The target is a DUF86 domain-containing protein from Aquificota.

Target sequence: MTNSLLFLEDMLFRTLSKEIEERHREVLALYSHDLEITNIANSIKRLCDHIFEIYKGIPDPSRKLDENLYSTLYYLLKDMSITLYDLTIAEGEQLYYVISSAYQKLNGAANLLERLML

Starting antibody Fv, with heavy (H:) and light (L:) chains each numbered sequentially: VH: EVQLVESGGGLVKPGGSLRLSCAASGFKIKFFNMHWVRQTPEKRLEWVATITGKGGSTYFPDSVKGRFTISRDNAKNSLYLQMNSLRAEDTAVYYCARGQNDYRPDYPGYMEVWGQGTTVTVSS VL: DIVMTQTPLSLSVTPGQPASISCKSSQRVEDPDGLDELNWYLQKPGQSPQLLIYYAFLRFSGVPDRFSGSGSGTDFTLKISRVEAEDVGVYYCMQSLQYPLTFGGGTKVEIK

Folding the sequences together gives this model.
């Protein structure tokens, strides 16, 4: 029987993955003809897919390899999910600032993932 | 390119008034929560005011509520802090700060960008 | 009000050695999305504060990877894996969950 904490962690990641999928689809539905927004949304989705694969690739989930690693991956996914949500509700000129924030967050997350791949 | 520049600090007697200004560049102030934070001579940071980007709601701690007013002028892209009935304990460096670009107004959010500060001294 | 308590008050570190700063909140700072609204700032000598860490764990843009955040609930830590001369200054935690926004008392980091 696997660790109850491990089961809860997997449920949280699955729930968050589903949330990201839904928000990604909503952004694409709202902005299907806007290349900048769809490119950002797709970049966020690719980043999240990579993060989820890093999580799934942790070789022994019953070992607590690094509590910071788990928390960091989960919080990155949440930050990306919030960014997708903001794209769905922002209006007018505020959308410009949400797009700018998304680029900044993507760059920060990419740097973190490069460090984790060392 | 994103910049906040405070001005209007100075020496003032207890009971006096002072108006601080914060000129913003590189972004439109109306889309962000904007804050005033002061740093005491003991180097403690104390939040003193917020005006929200959406709705323009204002918030203050009890220490300044009723004495301080926060406002903005979107045409000048500037934030203001009106300080009345000043006391010695109001002596501090006053910073303006831009909140995160968070479309969810229920949370104050963290401060991303800070100005250089302007010094207010309240002394007899 | 959420009280933020930092320890230690000051820290003297040999260059290249790690540093660790604790921040305790008087109540949980978790928002409805499950994010800890706990942030870390550095104020270098003669400068204004700058954001280092948001949501307890995430480095702000341009922040070196030697800075990391950890913790949950009410207990949070900022770590510097190898302290450099440019890391000197005062570090503050801040909760952004609710008004009034509140800061920790600060931790001064010096090179020894």
């Amino acid at each position: 029987m696997t660790n109850s904490l491990l089961f809860l962690e997997d449920m949280l990641f699955r729930t968050l993955s589903k949330e990201i999928e839904e928000r990604h689809r909503e952004v694409l539905a709202l902005y299907s003809h806007d290349l900048e927004i769809t490119n950002i949304a797709n970049s966020i989705k690719r980043l999240c897919d990579h993060i989820f694969e890093i999580y799934k690739g942790i070789p022994d989930p019953s070992r607590k390899l690094d509590e910071n690693l788990y928390s960091t991956l989960y919080y990155l996914l949440k930050d990306m999910s919030i960014t997708l949500y903001d794209l769905t509700i922002a209006e007018g000129e505020q959308l410009y600032y949400v797009i700018s924030s998304a680029y900044q967050k993507l760059n920060g997350a990419a740097n973190l993932l490069e460090r984790l791949m060392l | 390119e994103v910049q906040l520049v405070e001005s209007g600090g100075g020496l003032v007697k207890p009971g006096g008034s002072l108006r601080l200004s914060c000129a913003a560049s590189g972004f439109k102030i109306k889309f962000f929560n904007m804050h005033w934070v002061r740093q005491t001579p003991e180097k403690r940071l104390e939040w003193v005011a917020t005006i929200t980007g959406k709705g323009g709601s204002t918030y203050f701690p009890d220490s300044v509520k009723g004495r301080f007013t926060i406002s903005r002028d979107n045409a000048k892209n500037s934030l203001y802090l009106q300080m009345n009935s000043l006391r010695a304990e109001d002596t501090a460096v006053y910073y303006c700060a831009r909140g995160q670009n968070d479309y969810r107004p229920d949370y104050p959010g963290y401060m991303e960008v800070w100005g250089q500060g302007t010094t207010v001294t309240v002394s007899s | 009000d959420i009280v933020m308590t930092q320890t230690p008050l000051s820290l003297s570190v040999t260059p290249g050695q790690p540093a660790s700063i604790s921040c305790k909140s008087s109540q949980r700072v978790e928002d409805p999305d499950g994010l800890d609204e706990l942030n870390w700032y550095l104020q270098k000598p003669g400068q204004s504060p700058q954001l280092l860490i948001y949501y307890a764990f995430l480095r702000f843009s341009g922040v070196p990877d030697r800075f990391s955040g950890s913790g949950s609930g009410t207990d949070f830590t900022l770590k510097i894996s190898r302290v450099e001369a440019e890391d000197v200054g005062v570090y503050y935690c801040m909760q952004s969950l609710q008004y009034p926004l509140t800061f920790g008392g600060g931790t001064k980091v010096e090179i020894k």

Every structure and effect described here is a computed prediction, not a measurement.

## Mutant 1: H:F31N

With H:F31N, the binder's predicted hold on the target loosens. In the starting design, this CDR-H1 phenylalanine lies against target residues E93, Q94 and Y97. The mutant cannot be placed reliably, but a small, polar asparagine probably covers that surface less well. The starting design remains the current lead.

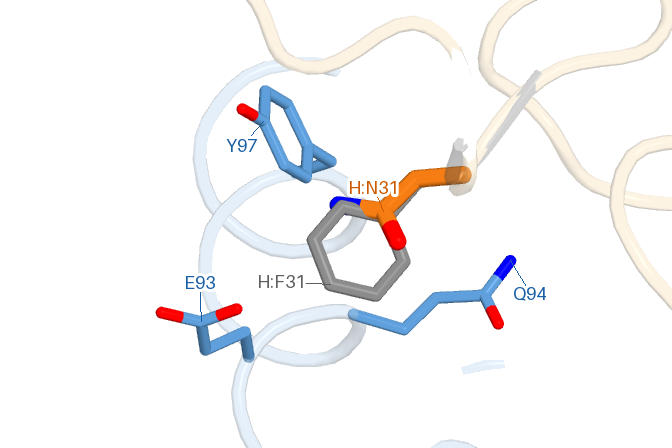
H:F31N is overlaid on the earlier pose, with the old side chain gray, the new one orange and target E93, Q94 and Y97 blue. The close-ups each come from a single predicted structure, whose polar contacts are dashed; only those that persist from model to model count as bonds in the text.

## Mutant 2: L:L58V

The thing to know about L:L58V is that it weakens the modelled interaction. The CDR-L2 leucine fits against Y75, L76 and D79 on a target helix. Valine is also hydrophobic but one carbon shorter, so lost reach is a plausible cause, although the mutant's geometry is uncertain.

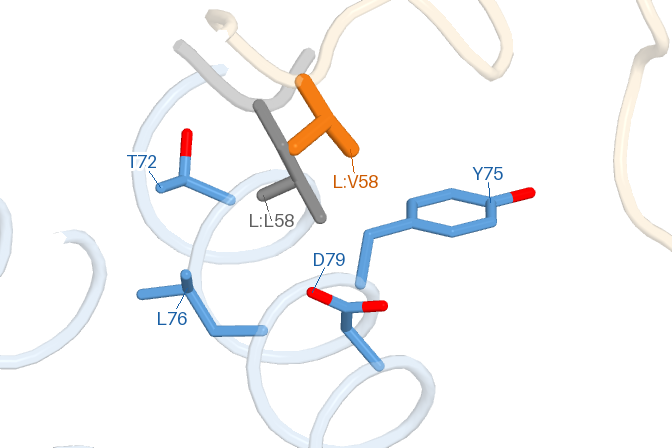
L:L58V is shown with target T72, Y75, L76 and D79.

## Mutant 3: H:N101I

Judged against the current lead, the expected effect of H:N101I is a reduction in binding. The CDR-H3 asparagine hydrogen-bonds to the backbone of target Y97 and touches target Y97 and S101. An isoleucine side chain cannot make that bond and may fit poorly, but no dependable pose is available to confirm either explanation.

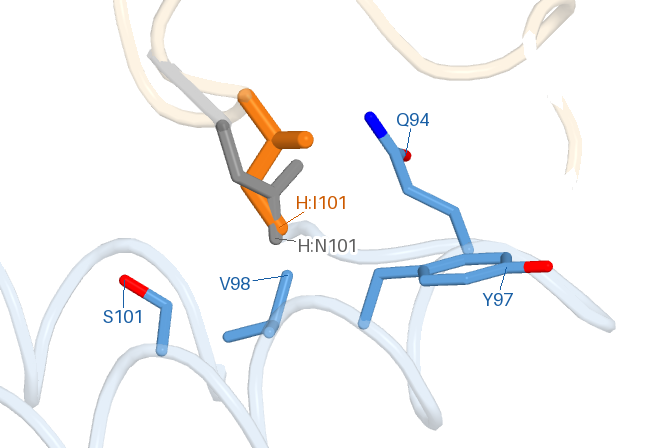
H:N101I is shown with target Q94, Y97, V98 and S101.

## Mutant 4: H:F31D

H:F31D is predicted to give a poorer binder than the current lead. The ring covering target E93, Q94 and Y97 is again removed, and the new contacts are unresolved. Aspartate might repel E93, but neutral asparagine also does worse, which points to lost packing as the shared cause.

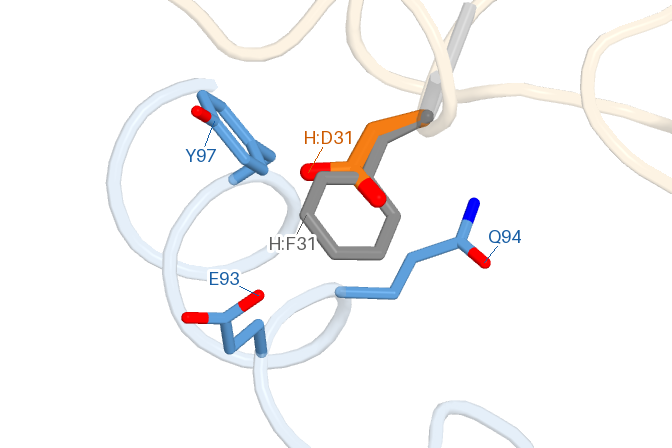
H:F31D is overlaid on the earlier pose beside target E93, Q94 and Y97.

## Mutant 5: H:F32W

Computationally, the Fv carrying H:F32W binds less favorably than the current lead. The phenylalanine rests against target Y97, as does nearby H:F27. Tryptophan preserves aromatic character, yet the complex adopts no trustworthy arrangement. Its larger ring system may not fit among the side chains gathered around that tyrosine.

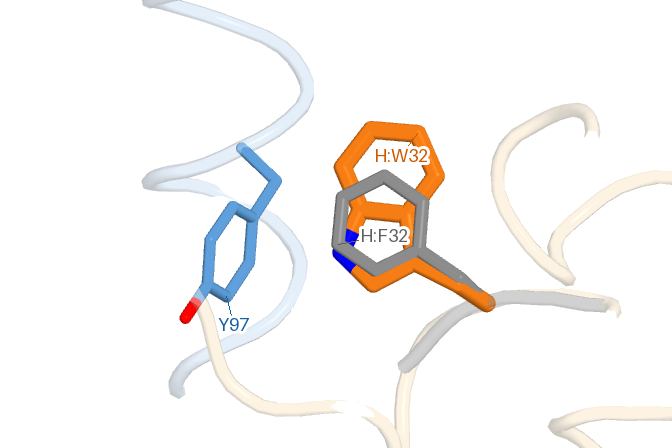
H:F32W is overlaid on the earlier pose beside target Y97.

## Mutant 6: H:R104N

With H:R104N, the modelled grip on the target is essentially unchanged. The arginine leans on target I82, whereas asparagine finds no lasting partner. Elsewhere, H:Y103 loses contact with target A90, L:D33 gains a salt bridge to target K78, and H:D102 no longer sits near the like charge of target D86. These losses and gains may cancel, and the substitution is not kept.

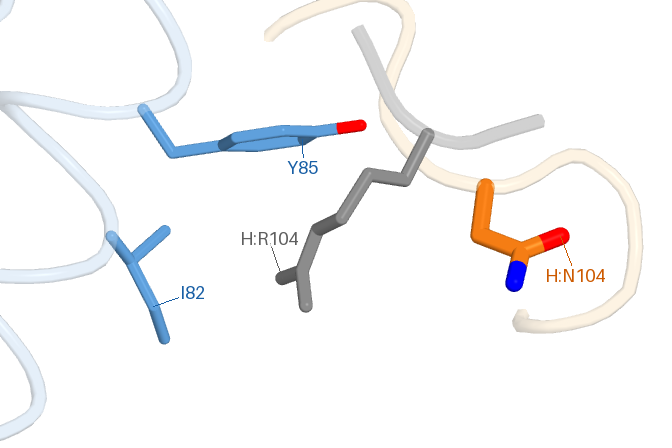
H:R104N is shown with target I82 and Y85.

## Mutant 7: H:Y103T

The main point about H:Y103T is that it strengthens the predicted interaction. The CDR-H3 tyrosine contacts target D86, I89, A90 and Q94 and hydrogen-bonds to the I89 backbone. Threonine gives up A90 and that bond, retains the other packing and hydrogen-bonds to D86.

Its neighbors adjust too: H:N101 leaves target Y97 for a hydrogen bond to target Q94, and the unfavorable approach of H:D102 to D86 disappears. A compact hydroxyl-bearing side chain thus seems to suit this acidic spot. The mutant becomes the current lead.

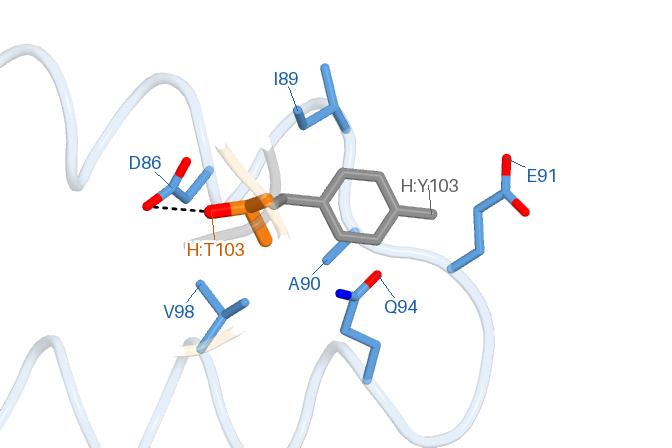
H:Y103T is shown with target D86, I89, A90, E91, Q94 and V98.

## Mutant 8: L:Y54G

The computed effect of L:Y54G is a large reduction in binding relative to the current lead. Although it belongs to the framework, this tyrosine both touches and hydrogen-bonds to target D79. Glycine has no side chain for either role and may also loosen the backbone leading into CDR-L2. No reliable placement emerges for the mutant.

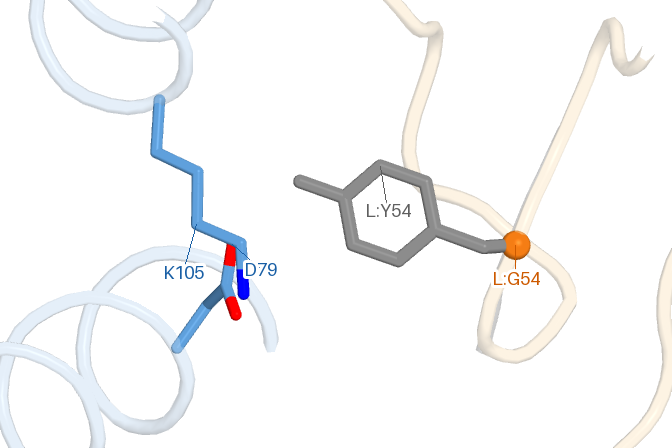
L:Y54G is overlaid on the earlier pose beside target D79 and K105.

## Mutant 9: H:N101V

H:N101V is expected to make a better binder than the current lead. The asparagine, now engaged with target Q94, gives way to a valine nestled against target Y97 and V98, a nonpolar surface that plausibly suits it.

Isoleucine's poorer result here may reflect its extra bulk or its different setting: before H:Y103T, replacing the asparagine means giving up a bond to the Y97 backbone. The mutants do not separate these possibilities. H:N101V is carried forward with H:Y103T.

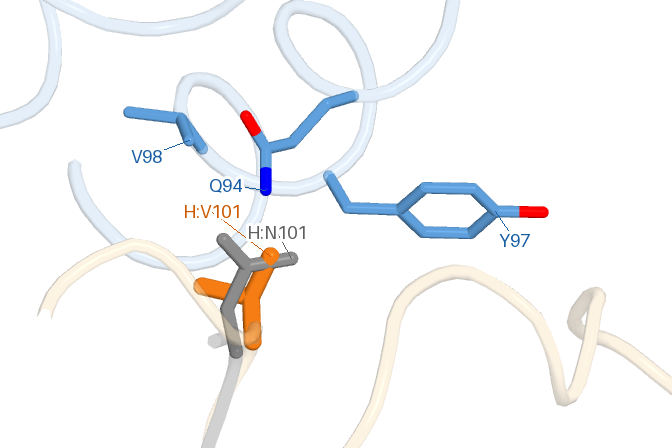
H:N101V is shown with target Q94, Y97 and V98.

## Mutant 10: L:F57L

In the calculations, the Fv bearing L:F57L binds more favorably than the current lead. Phenylalanine and leucine both meet target S71 and Y75, and the mutant adds a salt bridge between L:D33 and target K78. The smaller, more flexible leucine may settle better against the helix, though the contacts do not establish the cause. The substitution joins the current lead.

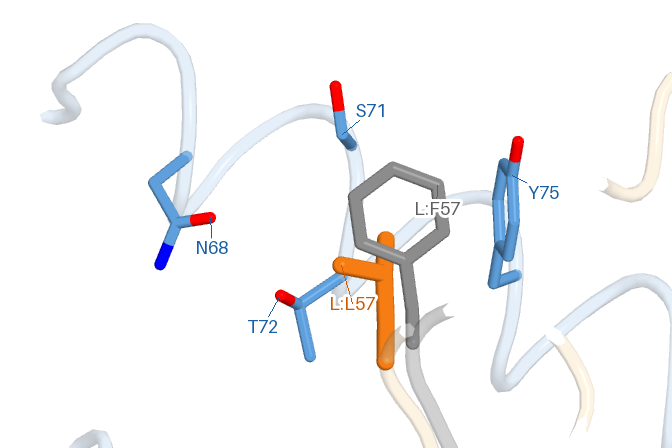
L:F57L is shown with target N68, S71, T72 and Y75.

## Mutant 11: L:R59Q

With L:R59Q, the predicted hold stays about the same. Arginine hydrogen-bonds to target N111 and lies against L112, while glutamine only grazes target G108, L112 and R115. A new hydrogen bond between L:S61 and target N107 may compensate. The current lead keeps its arginine.

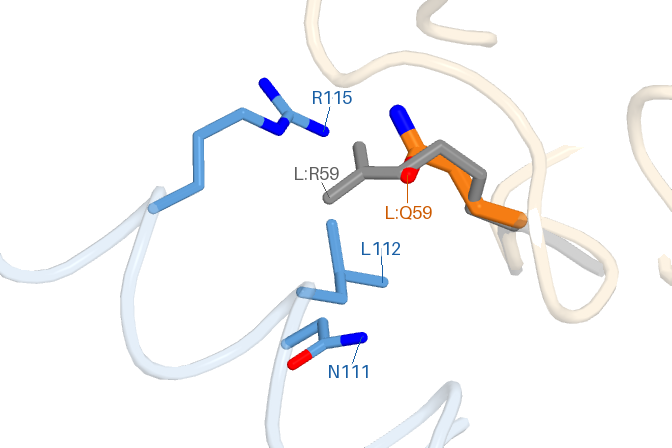
L:R59Q is shown with target N111, L112 and R115.

## Mutant 12: L:F60G

What matters about L:F60G is that it weakens the computed interaction. The phenylalanine merely brushes target Q104, glycine makes no persistent contact, and L:Y54 gains contact with target K105. These changes do not explain the loss. The ring may instead help to hold CDR-L2 in shape.

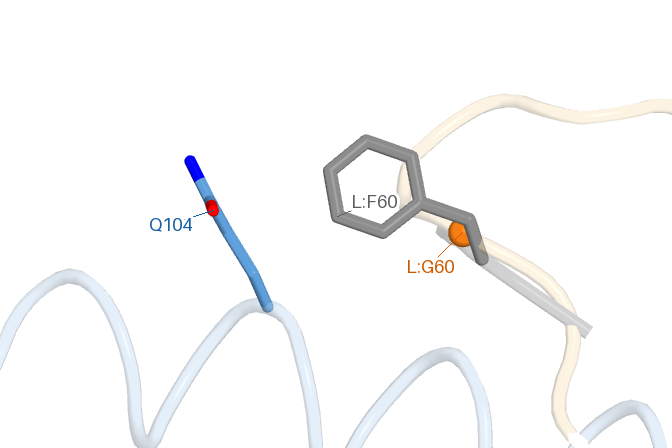
L:F60G is shown with target Q104.

## Mutant 13: L:E30L

Set against the current lead, the predicted effect of L:E30L on binding is neutral. The CDR-L1 glutamate has no stable target partner, and leucine only just reaches target Y75. L:S61 gains a hydrogen bond to target N107, while H:R104 loses target I82 and L:D36 loses its backbone hydrogen bond to Y75. The added hydrophobic surface appears too peripheral to help and is not adopted.

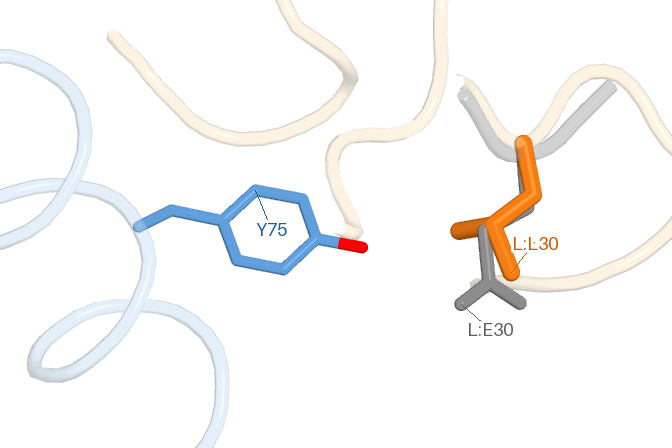
L:E30L is shown with target Y75.

## Mutant 14: L:L58V

L:L58V, repeated in the present background, is predicted to give a far poorer binder than the current lead. Leucine's packing against target Y75, L76 and D79 is replaced by glancing contacts with target L76, D79 and L112, supporting the idea that valine is too short.

L:D36 also loses its backbone hydrogen bond to Y75, and L:R59 approaches the like charge of target R115. New contacts of H:K28 with target Y97 and L:Y54 with target K105 apparently cannot make up the difference.

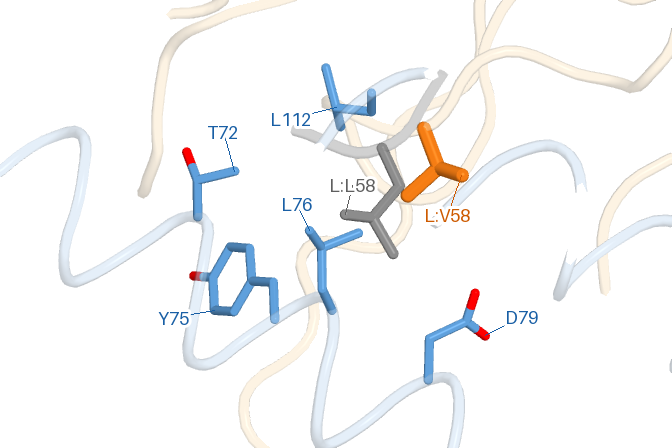
L:L58V is shown with target T72, Y75, L76, D79 and L112.

## Mutant 15: L:E37Q

Computationally, the Fv carrying L:E37Q binds comparably to the current lead. Neither side chain engages the target consistently, which probably explains why removing the charge matters little. H:R104 loses its contact with target I82, again without evident cost. The glutamate stays.

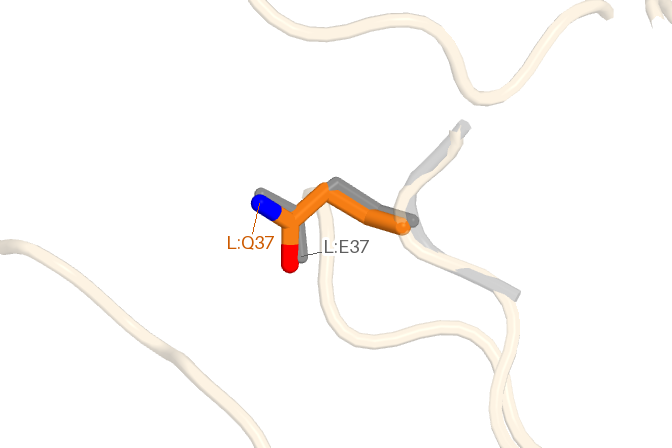
L:E37Q is shown with no target residue near enough to draw.

## Mutant 16: L:D33N

With L:D33N, the expected hold on the target scarcely changes. Asparagine preserves the aspartate's packing against target K78 and I82 but gives up the salt bridge to K78. That bridge therefore seems to contribute little, as is common when ion pairs compete with water, and is unlikely to explain the gain from L:F57L. The current lead is unchanged.

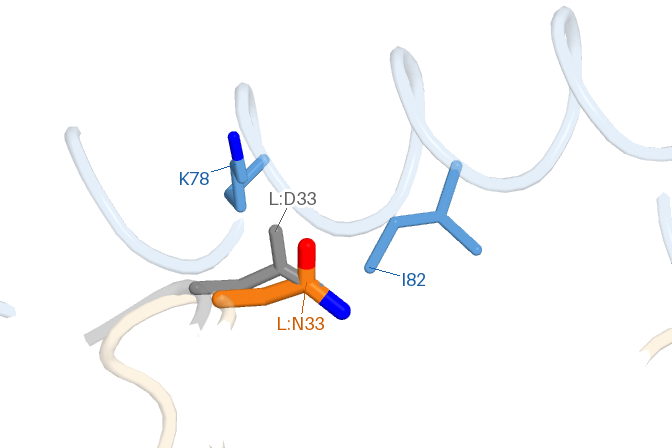
L:D33N is shown with target K78 and I82.

## Mutant 17: H:F32V

The thing to note about H:F32V is that it greatly weakens the predicted interaction. Valine still touches target Y97, as phenylalanine does, but H:K28 loses its packing against target E93. Since both larger tryptophan and smaller valine fare worse, the site appears to need phenylalanine's particular size and flat shape.

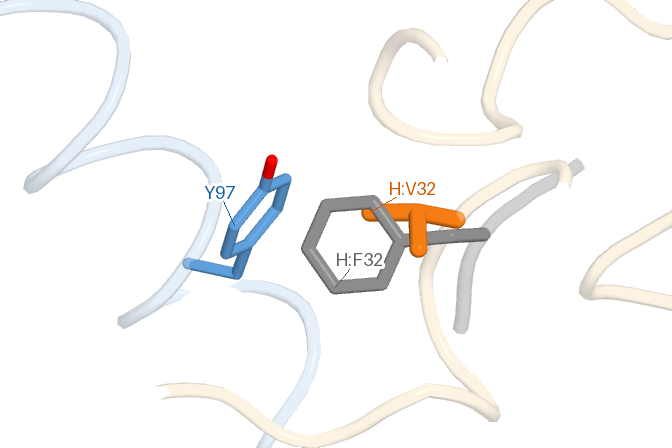
H:F32V is shown with target Y97.

## What the target asks of a binder

The best design overall carries H:N101V + H:Y103T + L:F57L. Its interface is modelled with confidence, and its predicted binding is far better than that of the starting design.

Final sequence: VH: EVQLVESGGGLVKPGGSLRLSCAASGFKIKFFNMHWVRQTPEKRLEWVATITGKGGSTYFPDSVKGRFTISRDNAKNSLYLQMNSLRAEDTAVYYCARGQVDTRPDYPGYMEVWGQGTTVTVSS VL: DIVMTQTPLSLSVTPGQPASISCKSSQRVEDPDGLDELNWYLQKPGQSPQLLIYYALLRFSGVPDRFSGSGSGTDFTLKISRVEAEDVGVYYCMQSLQYPLTFGGGTKVEIK

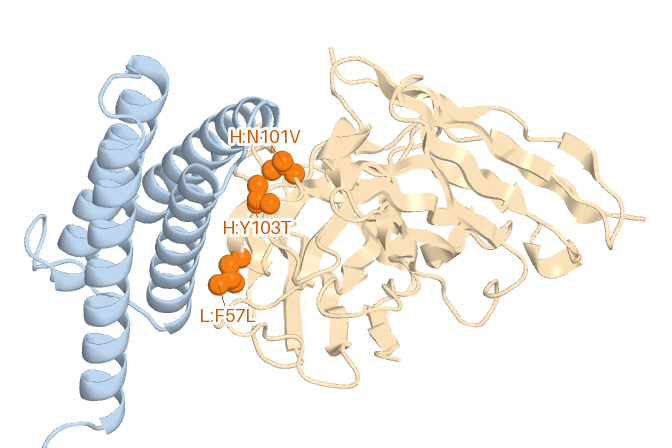
The whole final complex shows the target in pale blue, the binder in pale orange and the side chains that differ from the start as orange spheres.

The predictions favor closely fitted side chains on two helical patches. Around target Y97, they favor phenylalanine at H:31 and H:32, with valine at H:101 reaching target V98 when H:103 is a threonine bonded to target D86. Around target Y75 and D79, they favor a hydrogen-bonding tyrosine at L:54 and leucines at L:57 and L:58. L:F60 is worth retaining despite its slight contact.

Charges at H:104, L:30, L:33, L:37 and L:59 appear individually dispensable. The changes to avoid, according to the predictions, are small polar residues at H:31, tryptophan or valine at H:32, shortening L:58 to valine, glycine at L:54 or L:60 and, at least alongside H:Y103, isoleucine at H:101.